The target is thioredoxin from Pseudomonadota.

Target sequence: MADEIVLHVTEANYEDTVVKCDKPVLLAIGAPWCIDCKRIEPMFMEYAQKYHDKIQFAHCDFDTEAGLNTKFRVRHIPTLLLIRKGEILDTLVEPKKVEAFDEFVQKALKEI

Starting nanobody, numbered sequentially rather than by an antibody scheme: EVQLVESGGGVVQPGGSLRLSCAASGFTVSSSSNYWYRQAAGIERELIASINIDGTIRYVDSVKGRFTISRDNSENTMYLQMNSLRAEDTGLYYCAAMVPRGGSSELYWGQGTLVTVSS

Here is the predicted structure of the unmutated complex.
């Protein structure tokens, strides 16, 4: 599996891909029509390329994965979750600046 | 101020039909992603139908072929046409919208309208 560094997470695969993951998971919840989600995508992909060996980067579609979005109480998109061993450790709502996202990723690195 | 107000719920027999309406104010329905959810007693709220901003429509399998989501821009209203209703369709029905507003997107909910399908 060459370069699939960002997992697509669904209700069906959440347990196996996120809960059972051996690495901290950074899960982005968004939608393809969301302009703010598109704005963070280059930054998200840049960090995923850099840190994929230590952090599992993932995304979840707000429009299709209602069970997860309700479970996580998502009210804004994009919303990023830091998850380790099935536990949500922190949430970053609608990041506007790279510094906030970088701090979130540094927090995830501490959970290796 | 964003508001969503559902109407059209009621009591019907199995096999019957209802049309739910969701009147929106404070935003334009065609500029948002629109959803219908339902909640039966003791169960978490579930998404049953959606229209996103680009017009893509989705349904969950349990309602596909029986329910139709739509919107009317001139009335700024979303609809859910529910046909061939079954007892398991009983529940509180909510409309919702994910509304983009200049650098932010926020989910808004209506109060809900009750649908009871009983013989």
């Amino acid at each position: 599996m060459a370069d699939e560094i960002v997992l697509h997470v669904t209700e069906a695969n959440y347990e196996d891909t996120v809960v059972k993951c051996d690495k901290p998971v950074l899960l982005a919840i968004g939608a393809p029509w969301c302009i703010d989600c598109k704005r963070i995508e280059p930054m998200f992909m840049e960090y995923a390329q850099k840190y994929h060996d230590k952090i599992q980067f993932a995304h979840c579609d707000f429009d299709t994965e209602a069970g997860l979005n309700t479970k996580f109480r998502v009210r804004h998109i994009p919303t990023l979750l830091l998850i380790r061993k099935g536990e949500i450790l922190d949430t970053l709502v609608e990041p506007k600046k790279v510094e906030a996202f970088d701090e979130f990723v540094q927090k995830a690195l501490k959970e290796i | 101020e964003v508001q969503l107000v559902e109407s059209g719920g009621g009591v019907v027999q199995p096999g019957g039909s209802l049309r739910l309406s969701c009147a929106a104010s404070g935003f334009t329905v065609s500029s948002s992603s629109n959803y219908w959810y339902r909640q039966a007693a003791g169960i978490e709220r579930e998404l049953i139908a959606s229209i996103n901003i680009d017009g893509t429509i989705r349904y969950v399998d349990s309602v596909k072929g029986r329910f139709t989501i739509s919107r009317d821009n001139s009335e700024n209203t979303m609809y859910l046409q529910m046909n061939s209703l079954r007892a398991e369709d009983t529940g509180l029905y909510y409309c919702a919208a994910m509304v983009p507003r200049g650098g932010s997107s926020e989910l808004y909910w209506g109060q809900g309208t009750l649908v009871t399908v009983s013989s």

All structures and outcomes here are computed, not measured, with each substitution judged by how a structure prediction model rates the interface.

## Candidate 1: Y35T

What does Y35T, in the binder's CDR1, do?

Prediction: Computed binding goes down sharply. Y35 lies against target F62 and D63 and hydrogen-bonds to D63, whereas with threonine the model cannot place the binder reliably. The short side chain probably lacks the reach to replace either the ring or its hydroxyl. The starting design remains the baseline.

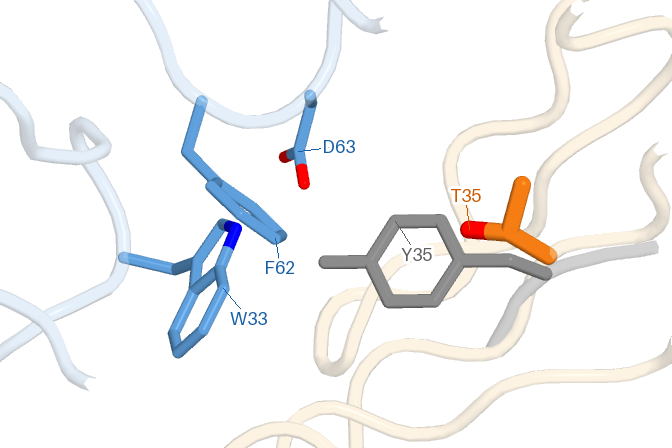
Y35T is shown with the old side chain in gray, the new one in orange, and target W33, F62 and D63 in blue. The close-ups each come from a single predicted structure, whose polar contacts are dashed; some don't hold up in repeat predictions, and the text doesn't count them.

## Candidate 2: G103K

How does G103K, which adds a long, positive side chain to CDR3, fare?

Prediction: It comes out behind. The glycine's backbone hydrogen bond to target K96 disappears, and the lysine only grazes target D36, P78, E94 and K96. Binder S105 gains contact with target W33, but this apparently does not make up for the lost bond or glycine's flexibility.

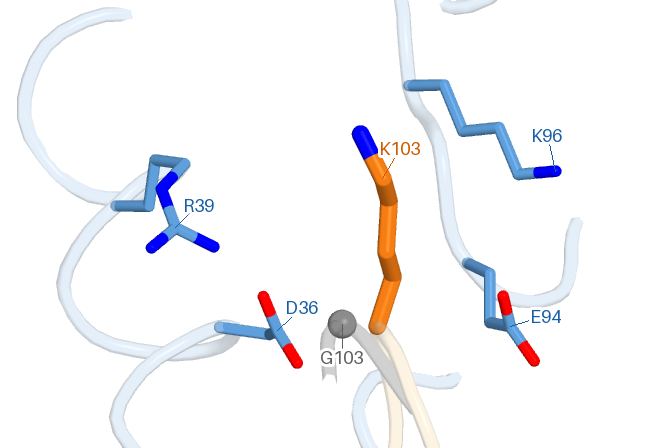
G103K is shown with target D36, R39, E94 and K96.

## Candidate 3: M98A

What follows from trimming a CDR3 side chain with M98A?

Prediction: The candidate is far less likely to bind, by the model. M98 nestles against target W33, F62 and I77, and the alanine variant has no dependable docked arrangement. A lone methyl group presumably leaves this hydrophobic patch unfilled.

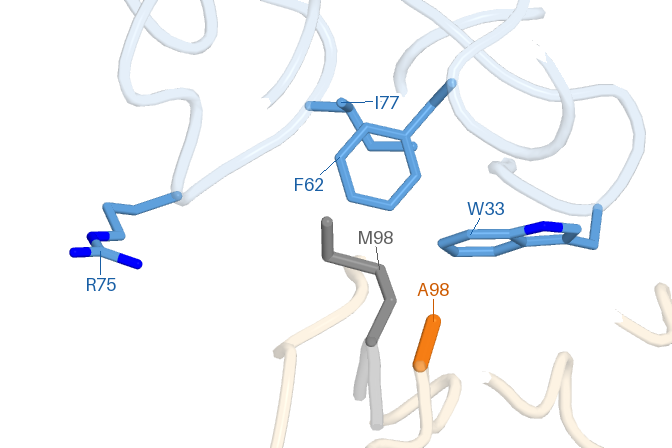
M98A is shown with target W33, F62, R75 and I77.

## Candidate 4: S33D

What happens when S33D puts an acid in CDR1?

Prediction: The substitution is strongly deleterious. Binder S33 rests against target W33, but with aspartate no convincing complex emerges. A plausible cause is the cost of placing a negative charge beside that indole ring and near the target's own acidic D63.

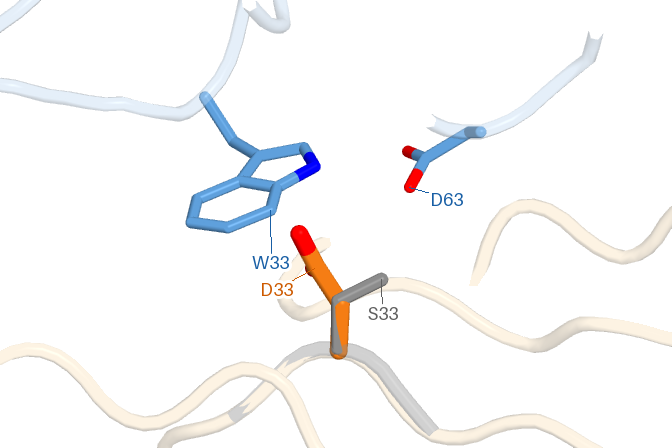
S33D is laid onto the baseline's pose, with target W33 and D63 drawn.

## Candidate 5: N52K

How does N52K, in CDR2, compare with the baseline?

Prediction: It is inferior by the score. N52 touches target W33, while the lysine lies against target D63 instead. The opposite charges look complementary, yet no salt bridge is modelled, so the lysine may give up water without much in return.

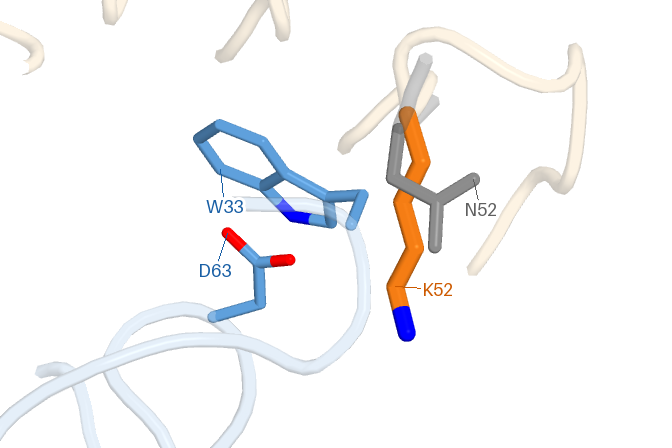
N52K is shown beside target W33 and D63.

## Candidate 6: E106H

Does E106H, in CDR3, alter the picture?

Prediction: Computed binding is about unchanged. E106 leans on target H76, and histidine keeps that contact while adding a hydrogen bond to it. The new bond may simply replace one made with water, which would yield little net gain. The baseline keeps E106.

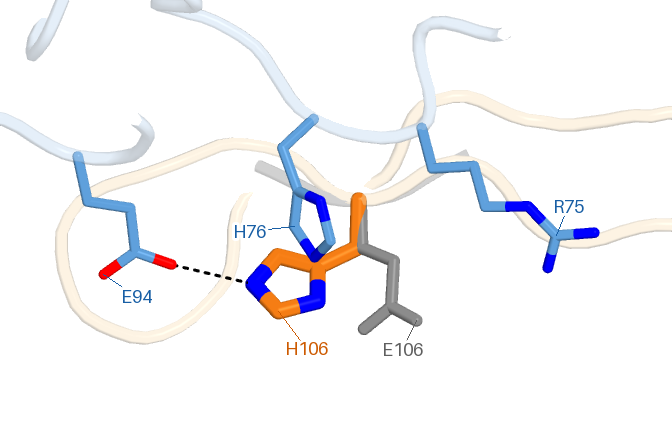
E106H is shown with target R75, H76 and E94.

## Candidate 7: S104T

What is the effect of the extra methyl group that S104T brings to CDR3?

Prediction: Computed binding goes up. Both residues hydrogen-bond through their backbone to target D36. Threonine gives up serine's hydrogen bond to target E94, but fits against target H76 and E94 and bonds to the backbone of I77. The added packing and the new bonding partner may account for the gain. S104T is carried into the baseline.

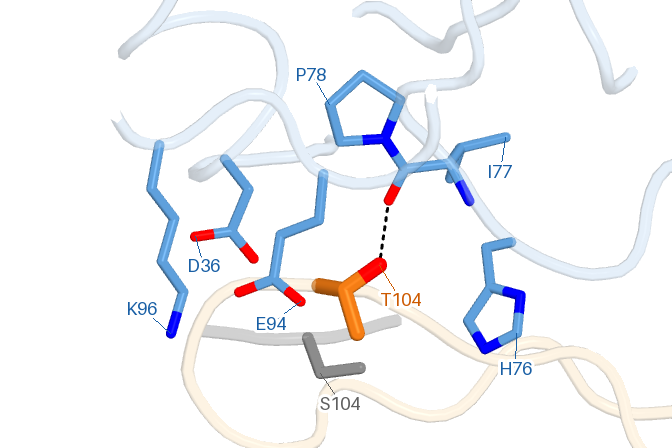
S104T is shown with target D36, H76, I77, P78, E94 and K96.

## Candidate 8: N52L

With T104 in place, what does N52L do in CDR2?

Prediction: It is neutral. Leucine trades the contact with target W33 for one with D63, and binder R58 parts from target T64. Lysine makes the same switch of partner and falls behind, which suggests that its charge or length is the difficulty, more than the loss of W33. N52 stays.

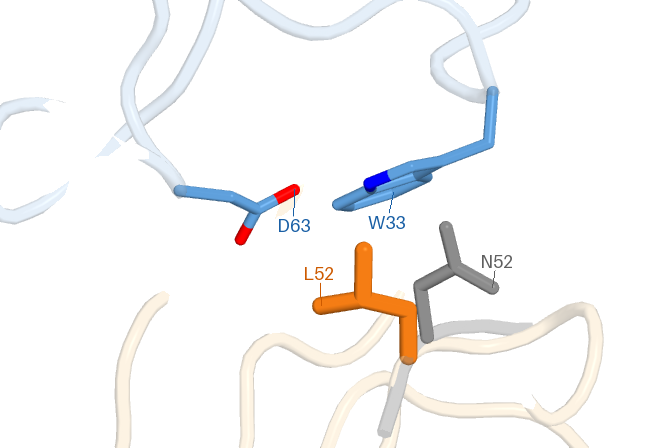
N52L is shown beside target W33 and D63.

## Candidate 9: V29A

What comes of shortening a CDR1 side chain with V29A?

Prediction: The candidate is level with the baseline. Neither valine nor alanine makes lasting contact with the target, and the loop seems to tolerate the smaller residue. The substitution is not adopted.

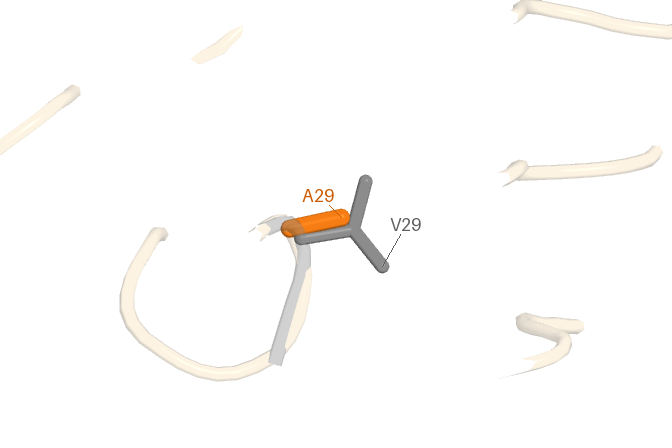
V29A is shown with no target residue near enough to draw.

## Candidate 10: E106L

How does CDR3 respond to the hydrophobic substitution E106L?

Prediction: The design is less likely to bind, by the model. Leucine sits against target H76 just as glutamate does, so the contacts do not explain the drop. Since histidine is tolerated here, the position may prefer a polar side chain without needing a negative one.

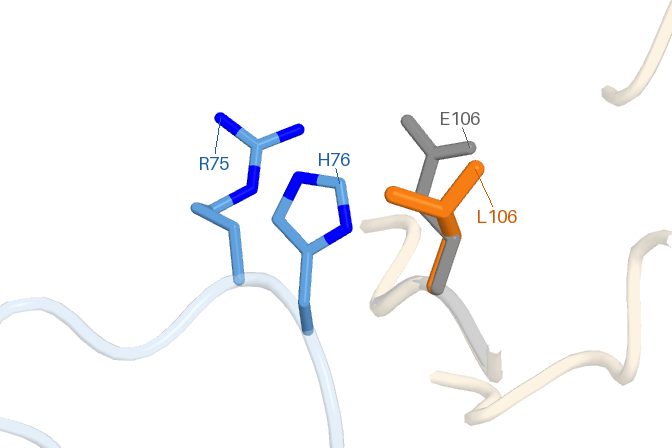
E106L is shown with target R75 and H76.

## Candidate 11: I53W

What happens when I53W places a large aromatic ring in CDR2?

Prediction: Computed binding goes down. I53 rests on target W33, but the tryptophan finds no consistent partner on the target. Two indole rings can stack in principle, but the new one is probably too bulky to occupy isoleucine's place.

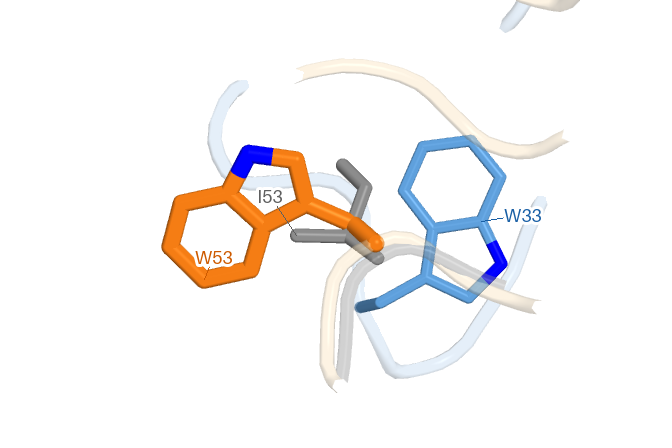
I53W is shown with target W33.

## Candidate 12: S33H

How does S33H, in CDR1, fare?

Prediction: It comes out far behind. Histidine still touches target W33, but binder N52 and I53 both lose that residue, and binder R58 loses target T64. The only gain is a hydrogen bond from the backbone of binder G103 to target D36. The ring appears to wedge CDR2 away, preserving its own contact at its neighbours' expense.

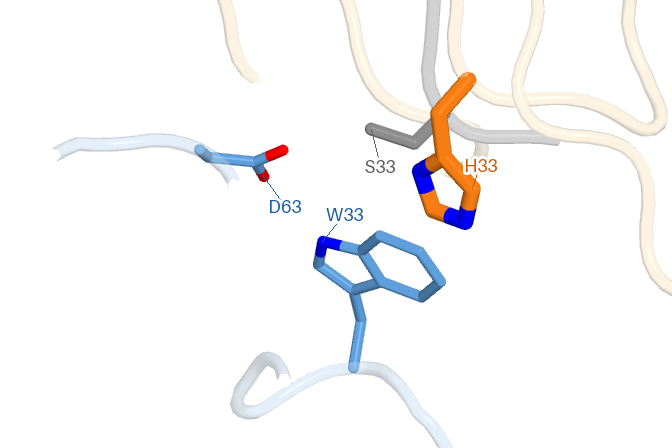
S33H is shown beside target W33 and D63.

## Candidate 13: L107G

What does removing a CDR3 side chain with L107G do?

Prediction: It is severely deleterious. L107 lies against target F62 and R75, and its backbone hydrogen-bonds to that of R75. With glycine, the binder's placement becomes uncertain. Glycine could still form the backbone bond, so the leucine side chain probably supplies essential packing and helps hold this stretch in position.

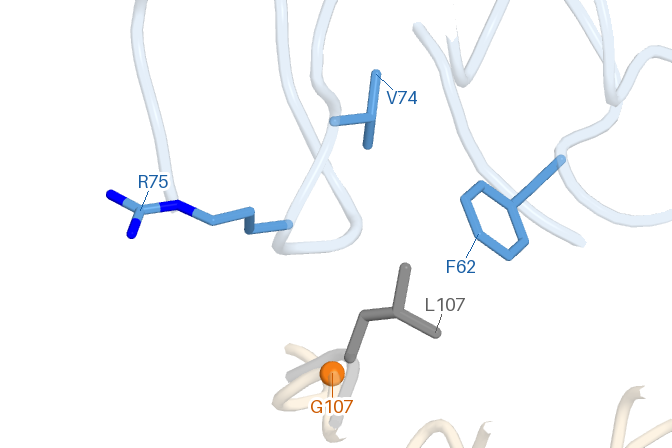
L107G is laid onto the baseline's pose, with target F62, V74 and R75 drawn.

## Candidate 14: T104G

What does removing a CDR3 side chain with T104G do?

Prediction: It is beneficial. Threonine's contacts with target H76 and E94 vanish, as does its bond to the I77 backbone, leaving only the backbone hydrogen bond to target D36. These losses do not explain a gain. Glycine may let the loop adopt a less strained shape that is worth more than threonine's packing. G104 replaces T104 in the baseline.

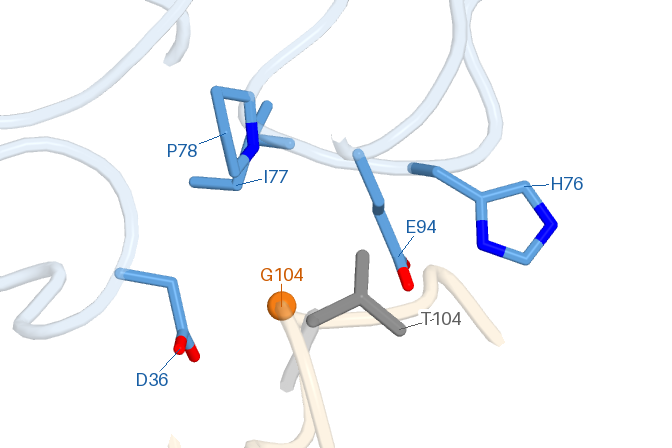
T104G is shown with target D36, H76, I77, P78 and E94.

## Candidate 15: S105G

What is the effect of S105G at the next CDR3 position?

Prediction: The candidate is superior by the score. Serine's packing against target W33 and I77 is lost, while the main-chain hydrogen bond with I77 survives.

Contacts also change well beyond CDR3. Binder S33 leaves target W33 and hydrogen-bonds to D63. Binder Y35 gives up both its bond and its packing with target D63 and meets A66, while Y37 in the binder's framework gains a hydrogen bond to the A66 backbone. Removing the side chain seems to let the whole nanobody settle differently. S105G joins G104 in the baseline.

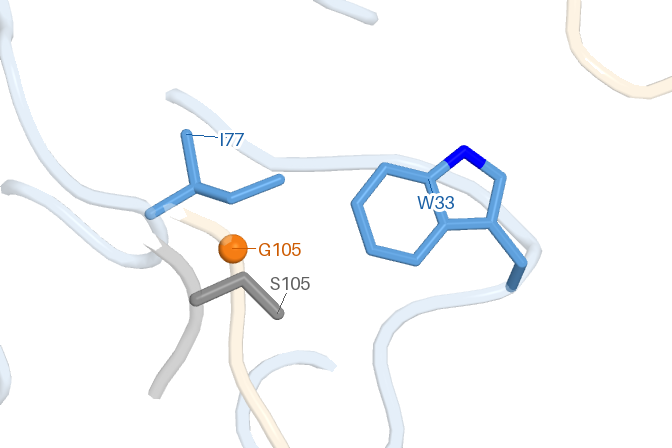
S105G is shown with target W33 and I77.

## Candidate 16: S31G

How does a glycine in CDR1, S31G, compare?

Prediction: Computed binding holds steady. Position 31 has no persistent contact with the target as either serine or glycine, so added flexibility here probably has little bearing on the fit. S31 is retained.

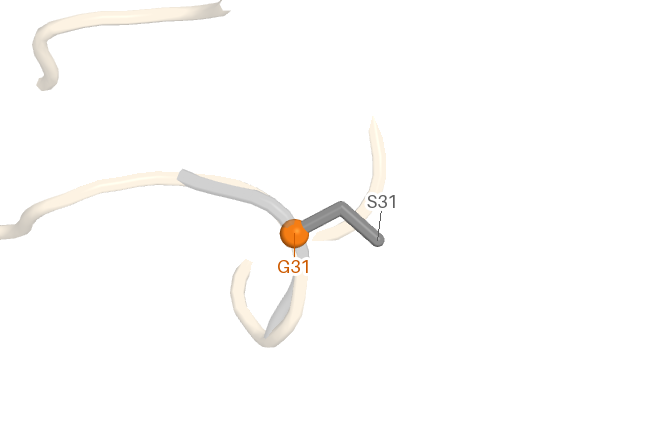
S31G is shown with no target residue near enough to draw.

## Candidate 17: M98F

What follows from the aromatic substitution M98F in CDR3?

Prediction: It comes out behind. Phenylalanine keeps methionine's contacts with target W33, F62 and I77 and also reaches D63, to which binder Y35 regains a hydrogen bond. However, binder N52 loses its packing and its bond to the backbone of target D63, and binder R58 separates from target T64. The rigid ring may displace CDR2. Taken with the alanine result, this suggests a site that needs hydrophobic bulk of an adaptable shape.

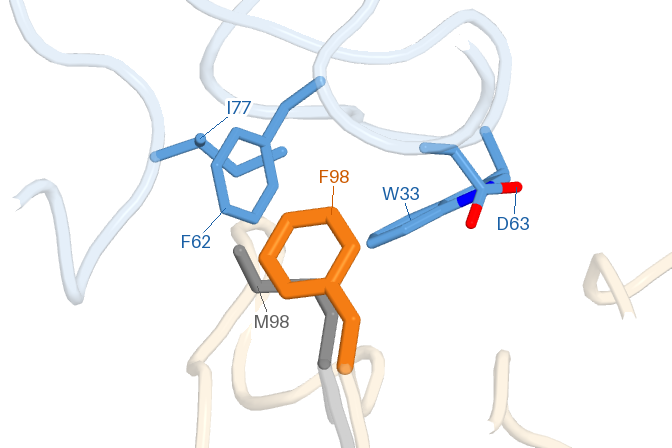
M98F is shown with target W33, F62, D63 and I77.

## Candidate 18: S33N

What does S33N do in CDR1 of the present baseline?

Prediction: The design is about as likely to bind as before, by the model. Asparagine preserves serine's hydrogen bond to target D63. Binder R58 gains a bond to the D63 backbone, while binder N52 stops packing against D63 and binder I53 loses target W33. A modest, neutral polar residue seems to suit this site better than aspartate or histidine, although those belong to earlier baselines. S33 stays.

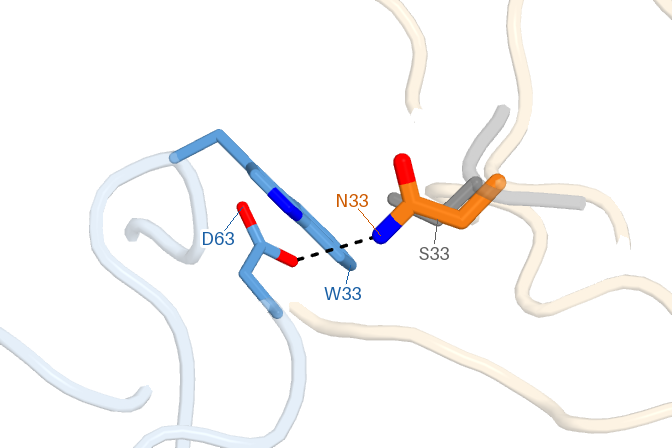
S33N is shown beside target W33 and D63.

## Candidate 19: G104L

What happens when G104L gives this CDR3 position a hydrophobic side chain?

Prediction: Computed binding goes down. Leucine presses against target D36 and E94 but lacks the backbone hydrogen bond to D36 that serine, threonine and glycine all make. Its bulk probably pushes the main chain out of bonding position. The baseline keeps G104.

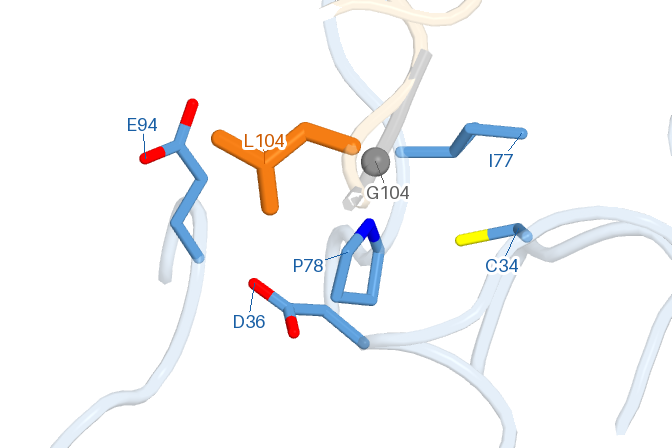
G104L is shown with target C34, D36, I77, P78 and E94.

## The resulting design

The best design overall is candidate 15, which differs from the start by S104G+S105G and comes out far ahead of it in the prediction, with a confidently modelled interface.

Final sequence: EVQLVESGGGVVQPGGSLRLSCAASGFTVSSSSNYWYRQAAGIERELIASINIDGTIRYVDSVKGRFTISRDNSENTMYLQMNSLRAEDTGLYYCAAMVPRGGGGELYWGQGTLVTVSS

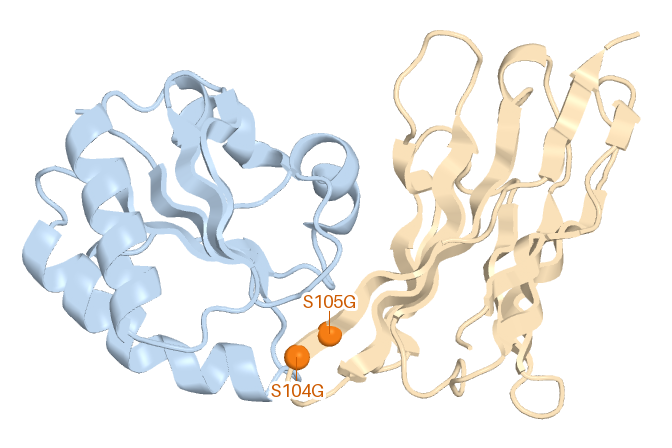
The whole final complex is shown with the target in pale blue, the binder in pale orange and the S104G+S105G positions as orange spheres.

The predictions favor a binder that covers the target's hydrophobic W33, F62 and I77. Binder Y35, M98 and L107 carry this interface, and cutting any of them down is heavily penalized. Position 35 appears to need tyrosine's reach and position 107 leucine's aliphatic bulk, while at 98 flexible methionine is preferred to phenylalanine. Binder I53 adds contact with target W33 and does better than the larger tryptophan.

Across binder positions 103 to 105, the predictions favor glycines, whose backbone hydrogen-bonds to target I35, D36 and I77. Position 33 suits a small, neutral partner for target D63, either serine or asparagine. Position 106 suits a polar residue against target H76, and position 52 accepts asparagine or leucine.

By the model, the choices to avoid are aspartate or histidine at 33, lysine at 52, leucine at 106, large rings at 53 or 98, and long side chains at 103 or 104, where new side-chain contacts come at the price of backbone hydrogen bonds.